Redesigning a nanobody against a DUF4406 domain-containing protein from Gordonia

One phenylalanine stood out on this target: it lay on a helix at the heart of the site, and four different residues of the starting nanobody rested on it. The target was a DUF4406 domain-containing protein from Gordonia, and the two chains are given here, each numbered sequentially from its first residue.

Target sequence: MAAHRIYISGPMTGYPSFNFPAFEQAANMLRAIGYDVVSPHEFGEEGEGKSWADYLREDLIAMLDGCTAVATLTGWEESRGAQLEVHVASALEMRVERLEWWAAQPVFGSAV
Starting nanobody sequence: EVQLVESGGGLVQAGGSLRLSCVASGIKRKYGTQAWYRQPPGNERDWVATIFRGGTDYADSVKGRFTVSRDNAKNTLYLQMNSLEPEDTATYYCWDYRSGIWGQGTLVTVSS

Predicted structure:
């Protein structure tokens, strides 16, 4: 079973609670299977005067810094940020699959 | 290494106000997404408020009454609670998504 560091890509702006329940569920599921996970709901430096573009830059840097795959959440097709993340990931030939595909993989790592 | 310490809880009459603080220590001053949760007596922990990338969101039950804010220089998350109701009685916790840790909690009791 190939190990991946998976970036979670999905809509946040305009969703209740910034869609955190969906991101949290996805991160928990993927970590339980044994994957390393990078999710935008878990990071990002709050800073004076930071724009949407500043946060997108941070997200892209996090994805590109060692992630080998992307898991997409429902609604990503309608999210400007997620579309950009998937576009970049696809152009770099990273594996991009919806969360349900990843969640169907056999458990292979140790869970705590 | 990482600790979150909540304070500011206490006994207050219905209609009153309290301000909770959560001071983070043992971590970088600019760190990720934080939220307030609460656990009413005999119940599960419920989400209350999140601050994320300059935006805030709230559970429906507290909208208009509670305000979350953050002072990055002091590494402190705040929850201003106004117009308190007996149903707001709970232990209030701060949560840090980046480190995956909870604080110890601070008890708020609202009497009628």
């Amino acid at each position: 079973m190939a190990a991946h560091r998976i970036y979670i890509s999905g809509p946040m702006t305009g969703y209740p609670s910034f869609n955190f329940p969906a991101f949290e569920q996805a991160a928990n599921m993927l970590r339980a299977i044994g994957y390393d996970v990078v999710s935008p709901h878990e990071f990002g430096e709050e800073g004076e005067g930071k724009s949407w573009a500043d946060y997108l830059r941070e997200d892209l840097i996090a994805m590109l810094d060692g992630c080998t795959a992307v898991a997409t959440l429902t609604g990503w097709e309608e999210s400007r940020g997620a579309q950009l993340e998937v576009h970049v990931a696809s152009a770099l030939e990273m594996r991009v699959e919806r969360l349900e595909w990843w969640a169907a993989q056999p458990v292979f790592g140790s869970a705590v | 290494e990482v600790q979150l310490v909540e304070s500011g809880g206490g006994l207050v009459q219905a209609g009153g106000s309290l301000r909770l603080s959560c001071v983070a220590s043992g971590i970088k001053r600019k760190y990720g997404t934080q939220a307030w949760y609460r656990q009413p007596p005999g119940n599960e922990r419920d989400w209350v408020a999140t601050i994320f990338r300059g935006g805030t969101d709230y559970a429906d039950s507290v909208k208009g009454r509670f305000t979350v804010s953050r002072d990055n220089a002091k590494n402190t998350l705040y929850l201003q609670m106004n117009s308190l109701e007996p149903e707001d009685t709970a232990t209030y916790y701060c949560w840090d998504y980046r480190s995956g840790i909870w604080g110890q909690g601070t008890l708020v009791t609202v009497s009628s």

That residue is target Phe20. In the starting model, binder Thr33, Thr50, Phe52 and Tyr97 all packed on it, and Phe52 also reached target Met12 and Phe18. Beside this greasy patch, binder Arg53 formed a salt bridge with target Asp59, while target Glu24 and Glu42 added negative charge nearby. Both the structures and the verdicts below were computed, with each variant judged at its modelled interface; nothing was measured. Each mutant was compared with the running best, which at first was the starting nanobody.

I51T/D57E/Y97G, with two substitutions in CDR2 and one in CDR3 — predicted call: no real difference. The running best was kept. Asp57 had used its side chain to hydrogen-bond the backbone of target Ser17; Glu57 kept only packing on Phe18. Gly97 lost Tyr97's contact with Phe20, and Thr51 made no steady contact. The contacts alone do not explain why these losses cost so little.

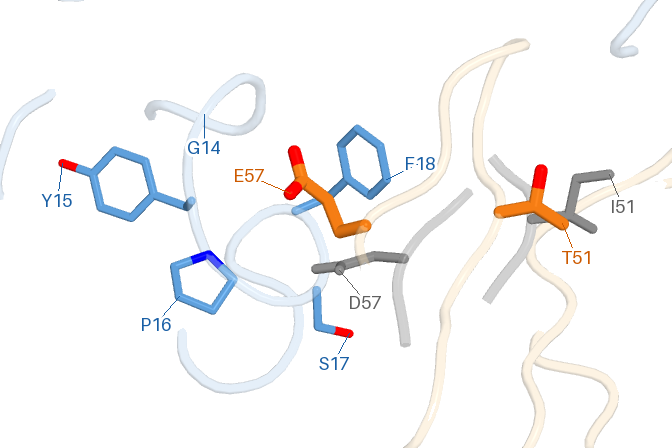
Close-up of D57E and I51T, with the old side chains in gray, the new ones in orange and target residues Gly14, Tyr15, Pro16, Ser17 and Phe18 in blue. Each close-up shows one of several predicted models, with close polar atoms joined by dashes; some don't hold up in repeat predictions, and the text doesn't count them.

Next evaluated was Y31H/D57S/Y97W, spanning CDR1, CDR2 and CDR3. This binder was predicted to bind more strongly than the running best, and it was carried forward. Trp97 packed on target Phe20, Pro21 and Glu24, where Tyr97 had touched only Phe20; the larger aromatic surface probably helped. Ser57 kept the side-chain hydrogen bond to the backbone of Ser17, and His31 packed on Phe43. The three changes came together, so none can claim the gain.

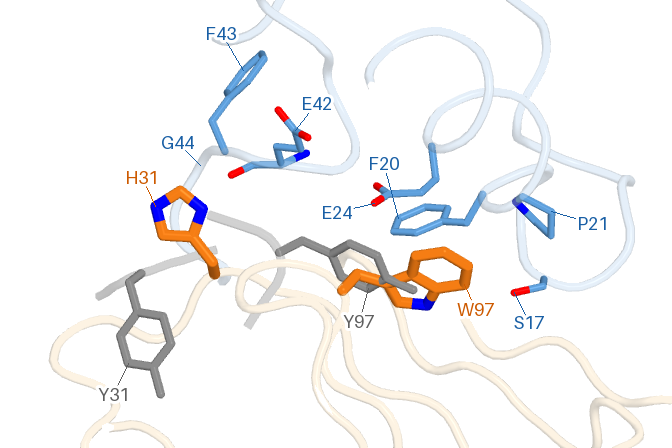
Close-up of Y97W and Y31H, with target residues Ser17, Phe20, Pro21, Glu24, Glu42, Phe43 and Gly44.

Once G100K was adopted in CDR3, the binder was expected to hold the target far more tightly, and it became the running best. Gly100 had made no steady contact. Lys100 formed salt bridges with target Glu24 and Glu42, and this pairing of opposite charges likely drove the gain, even with the like charge of target Arg31 close by. Trp97 gave up its contact with Pro21.

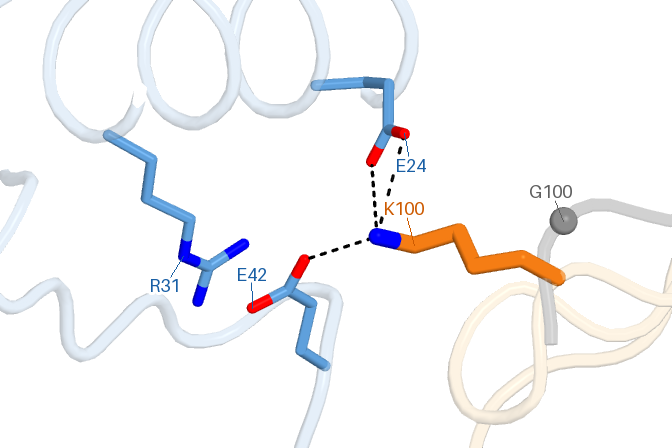
Close-up of G100K, with target residues Glu24, Arg31 and Glu42.

Bottom line on T50R/F52N/R98I, two substitutions in CDR2 and one in CDR3: much poorer predicted binding. The running best stayed. Thr50 had hydrogen-bonded Ser17, and Phe52 had packed on Met12, Phe18 and Phe20. The mutant could not be placed reliably, so its new contacts cannot be read. Small, polar Asn52 probably suited that greasy pocket badly, but the three changes were not separated.

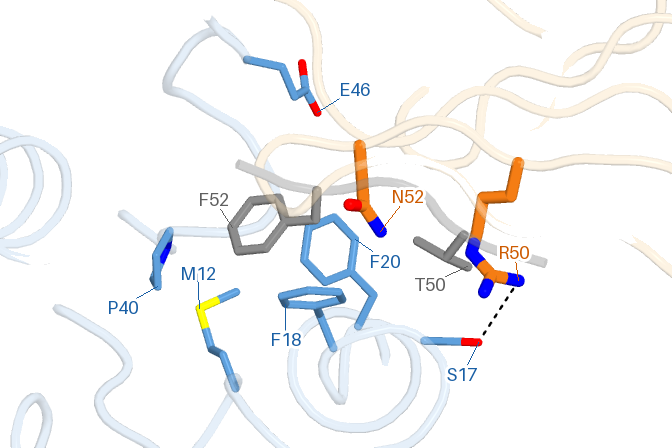
Close-up of F52N and T50R, with target residues Met12, Ser17, Phe18, Phe20, Pro40 and Glu46.

In the computational screen, H31K, a single CDR1 substitution, was predicted to weaken binding, and it was dropped. Both His31 and Lys31 packed on target Glu45. A positive charge beside a glutamate might look attractive, yet no salt bridge appeared, and the contacts do not explain the loss.

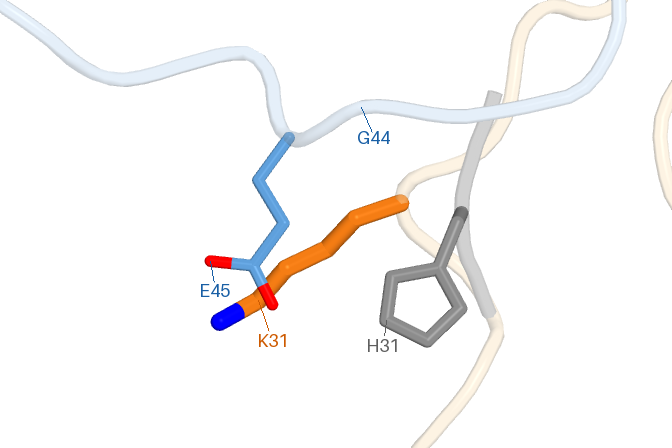
Close-up of H31K, with target residues Gly44 and Glu45.

T33V/S57L, pairing CDR1 with CDR2 — predicted call: far worse. The running best was retained. Thr33 had packed on Phe20, while Ser57 had hydrogen-bonded the backbone of Ser17 and packed on Phe18. Leucine's side chain cannot make that hydrogen bond, which may have contributed. The modelled pose was unreliable, and the pair leaves the blame unassigned.

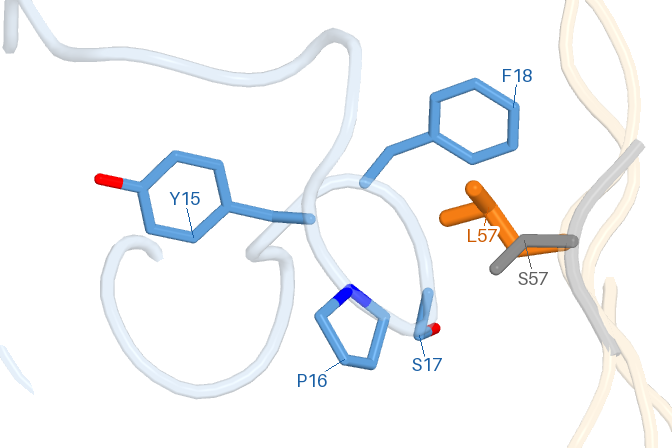
Close-up of S57L, the variant laid onto the earlier design's pose, with target residues Tyr15, Pro16, Ser17 and Phe18.

Then F52V/G54K/T56K was evaluated, all three in CDR2. This binder was predicted to bind far more weakly than the running best, which was left unchanged. Phe52 had filled the space against Met12, Phe18 and Phe20; Gly54 and Thr56 had only grazed Glu46 and Phe18. Valine is greasy but smaller and not aromatic, a plausible weakness, although the two added lysines could also have done harm. No dependable pose emerged.

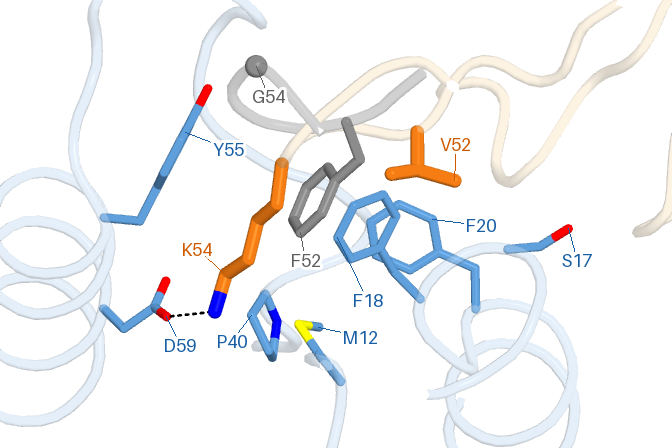
Close-up of F52V and G54K, with target residues Met12, Ser17, Phe18, Phe20, Pro40, Tyr55 and Asp59.

With R53L adopted in CDR2, the binder was modelled as holding the target far more loosely, so the substitution was not kept. Arg53 had packed on Glu46 and Tyr55, formed the salt bridge with Asp59 and hydrogen-bonded Glu46 through its own backbone. Leucine has no charge to offer Asp59, the likeliest reason here, and nothing else had changed. The mutant's own contacts could not be resolved.

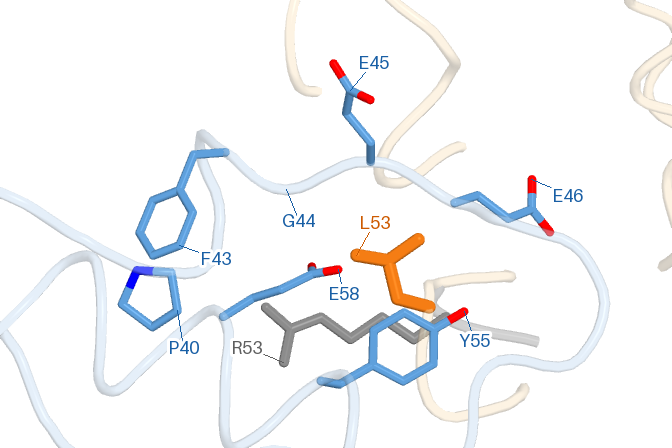
Close-up of R53L, with target residues Pro40, Phe43, Gly44, Glu45, Glu46, Tyr55 and Glu58.

Bottom line on T33R/F52Y/R53L, one substitution in CDR1 and two in CDR2: much poorer predicted binding. The running best stood. R53L had already done badly alone, so it may account for much of this result; the effects of Arg33 and Tyr52 remain hidden behind it. Again the model gave no trustworthy placement.

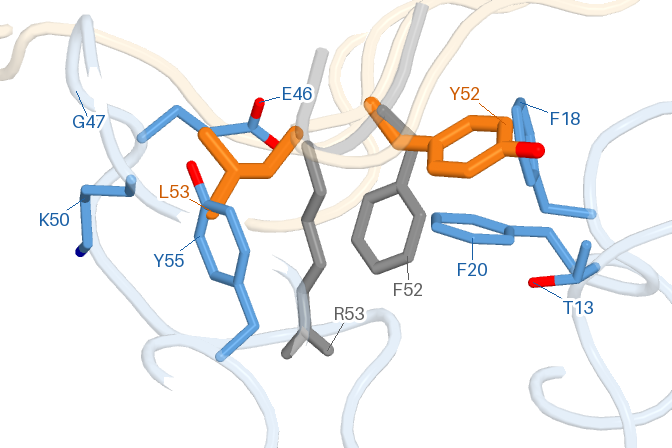
Close-up of R53L and F52Y, the variant laid onto the earlier design's pose, with target residues Thr13, Phe18, Phe20, Glu46, Gly47, Lys50 and Tyr55.

In the same screen, R53K/S57R, both in CDR2, was predicted to weaken binding greatly, and neither was kept. Lys53 preserved the positive charge that could face Asp59, so charge alone was evidently not enough to rescue this pair. Arg57 replaced the small serine that had bonded to Ser17's backbone, and its bulk may have been unwelcome. The pose was too uncertain to say which change mattered.

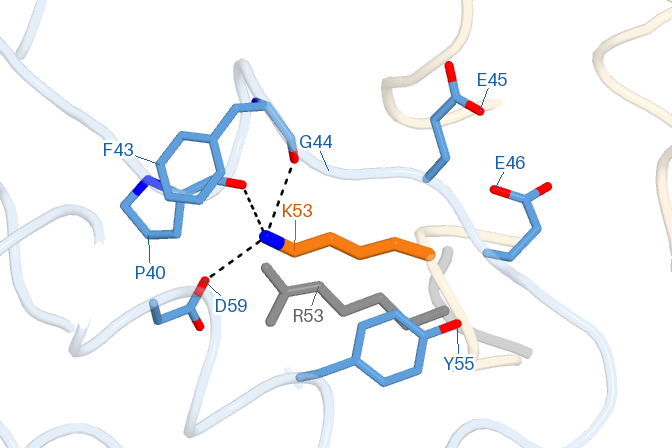
Close-up of R53K, with target residues Pro40, Phe43, Gly44, Glu45, Glu46, Tyr55 and Asp59.

F52M, alone in CDR2 — predicted call: far worse. The running best was unchanged. Methionine is also greasy, but it lacks the aromatic ring that Phe52 had set against Met12, Phe18 and Phe20. That ring therefore seems to matter, though the mutant's position was too poorly defined to show what was lost.

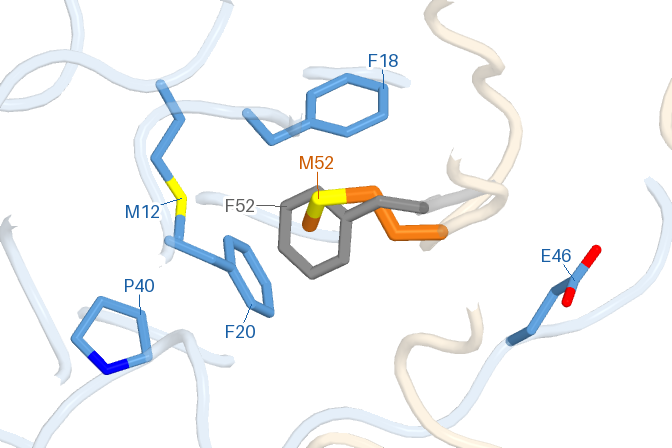
Close-up of F52M, with target residues Met12, Phe18, Phe20, Pro40 and Glu46.

F52W/R98Y, joining CDR2 and CDR3, was evaluated next. This binder was predicted to bind far more weakly than the running best, and it was set aside. Trp52 kept an aromatic ring but was larger than phenylalanine, so size may have been the trouble. Arg98 had only brushed Glu42, Phe43 and Gly44, yet its replacement cannot be cleared, since the two changes were made together and no firm pose resulted.

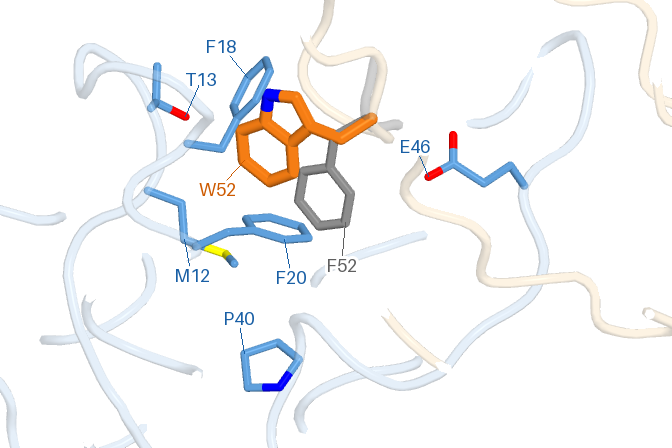
Close-up of F52W, the variant laid onto the earlier design's pose, with target residues Met12, Thr13, Phe18, Phe20, Pro40 and Glu46.

Once G32D was adopted in CDR1, the binder was expected to hold the target more loosely, and the running best was kept. Asp32 packed on target Glu46, bringing two negative charges together, a likely reason for the loss. Arg98 gained a side-chain hydrogen bond to the backbone of Glu42, but Arg53 lost its backbone bond to Glu46, Trp97 its contact with His41, and Lys100 its packing on Glu42.

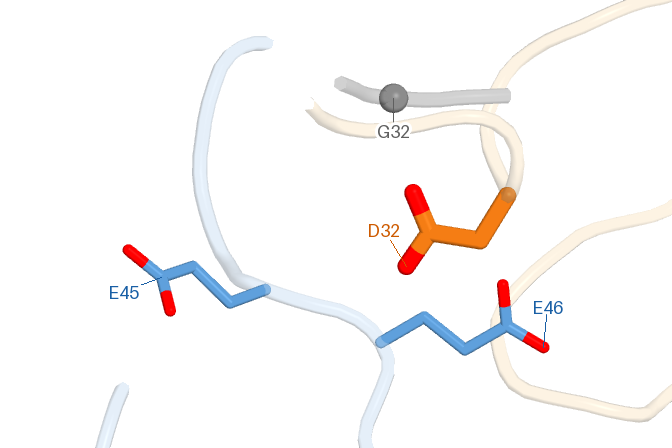
Close-up of G32D, the old binder laid onto the new pose, with target residues Glu45 and Glu46.

Bottom line on H31L/T50I, in CDR1 and CDR2: improved predicted binding. The pair was carried forward. Ile50 gave up Thr50's hydrogen bond to Ser17 but packed on Ser17, Phe18 and Phe20, and greasy isoleucine plausibly suited the two phenylalanines. Leu31 made no steady contact, whereas His31 had packed on Glu45. Arg98 now packed on Glu42. The two substitutions were not tested apart.

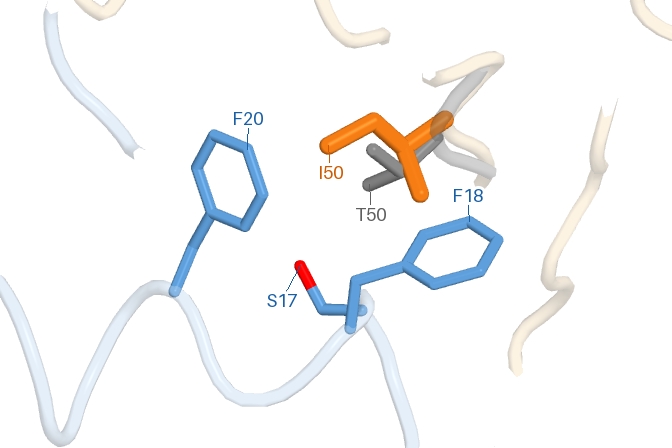
Close-up of T50I, with target residues Ser17, Phe18 and Phe20.

In the screen, R53T, a lone CDR2 substitution, was predicted to weaken binding severely, and it was rejected. Threonine is short and uncharged, so it could not replace arginine's salt bridge with Asp59, which probably explains much of the loss. Its modelled pose was not reliable enough to show more.

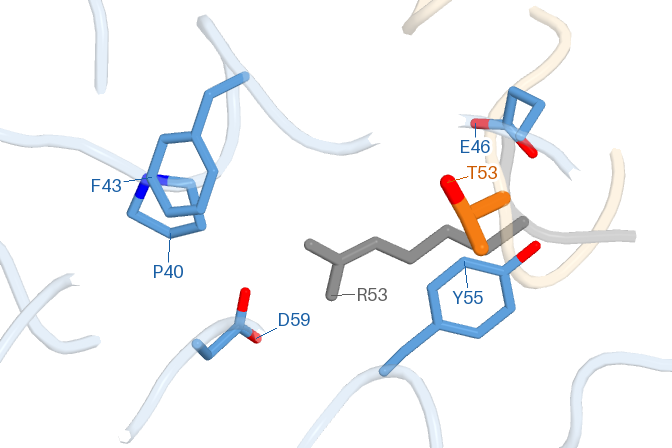
Close-up of R53T, the variant laid onto the earlier design's pose, with target residues Pro40, Phe43, Glu46, Tyr55 and Asp59.

F52Y/R53Y/K100Y, two substitutions in CDR2 and one in CDR3 — predicted call: far worse. The running best held. Tyrosine carries no positive charge, so the mutant could keep neither Arg53's salt bridge with Asp59 nor those of Lys100 with Glu24 and Glu42. That is the likeliest reason, though the shares cannot be divided and the pose was unsettled.

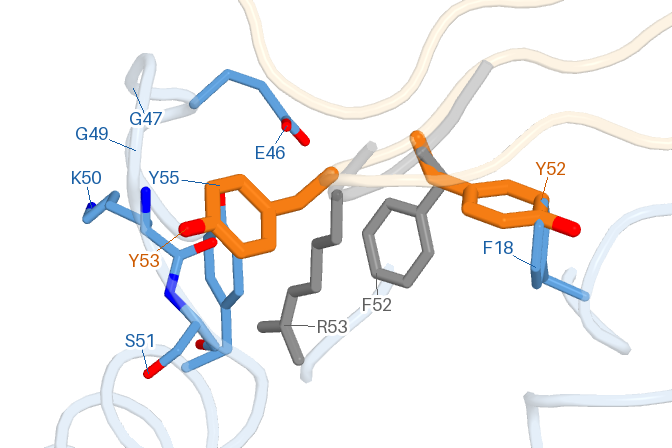
Close-up of F52Y and R53Y, the variant laid onto the earlier design's pose, with target residues Phe18, Glu46, Gly47, Gly49, Lys50, Ser51 and Tyr55.

Also evaluated was I50T/F52W, both in CDR2. This binder was predicted to bind far more weakly than the running best, and it was not adopted. Thr50 had served in earlier running bests, so oversized Trp52 is the stronger suspect, but the pair does not prove it. No reliable contacts could be read.

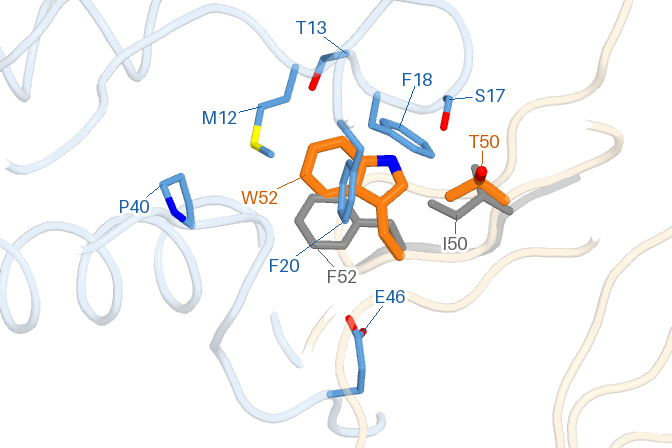
Close-up of F52W and I50T, the variant laid onto the earlier design's pose, with target residues Met12, Thr13, Ser17, Phe18, Phe20, Pro40 and Glu46.

The overall best was therefore the H31L/T50I mutant, which differed from the starting nanobody by Y31L/T50I/D57S/Y97W/G100K and was predicted to bind far better than it.

Final nanobody sequence: EVQLVESGGGLVQAGGSLRLSCVASGIKRKLGTQAWYRQPPGNERDWVAIIFRGGTSYADSVKGRFTVSRDNAKNTLYLQMNSLEPEDTATYYCWDWRSKIWGQGTLVTVSS

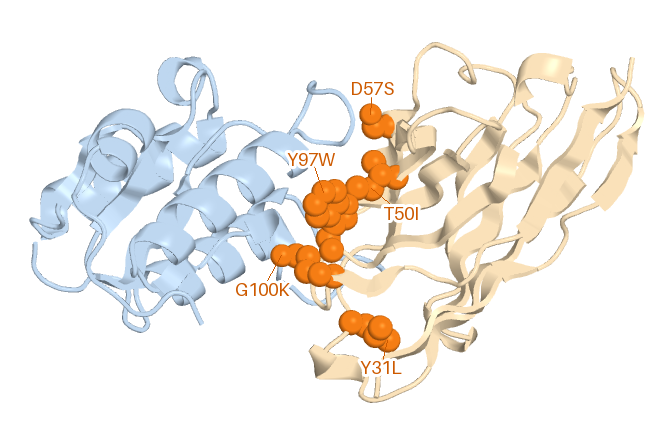
The whole final complex, with the target in pale blue, the binder in pale orange and the side chains that differ from the start as orange spheres.

The predictions favor a binder that matches a greasy patch and its charged rim together. At position 52, phenylalanine against target Met12, Phe18 and Phe20 was the only choice that held up: methionine failed alone, and asparagine, valine, tyrosine and tryptophan failed in combinations. At 53, arginine is favored for Asp59 and Tyr55; leucine and threonine each failed alone, and lysine failed alongside another change. At 100, lysine facing Glu24 and Glu42 has the clearest support, because it was tested by itself.

Other preferences are less certain. Isoleucine at 50 and tryptophan at 97 fit the greasy surface around Phe20, but both arrived with other changes. A small serine at 57 can bond to Ser17's backbone, while leucine and arginine there appeared only in failed combinations. Thr33 and Arg98 are best left alone until their replacements are tested singly. Position 31 needs no target contact in the final model, and lysine there was unfavorable. Above all, the predictions advise against adding negative charge at 32, near Glu46, and against trading away Phe52 or Arg53.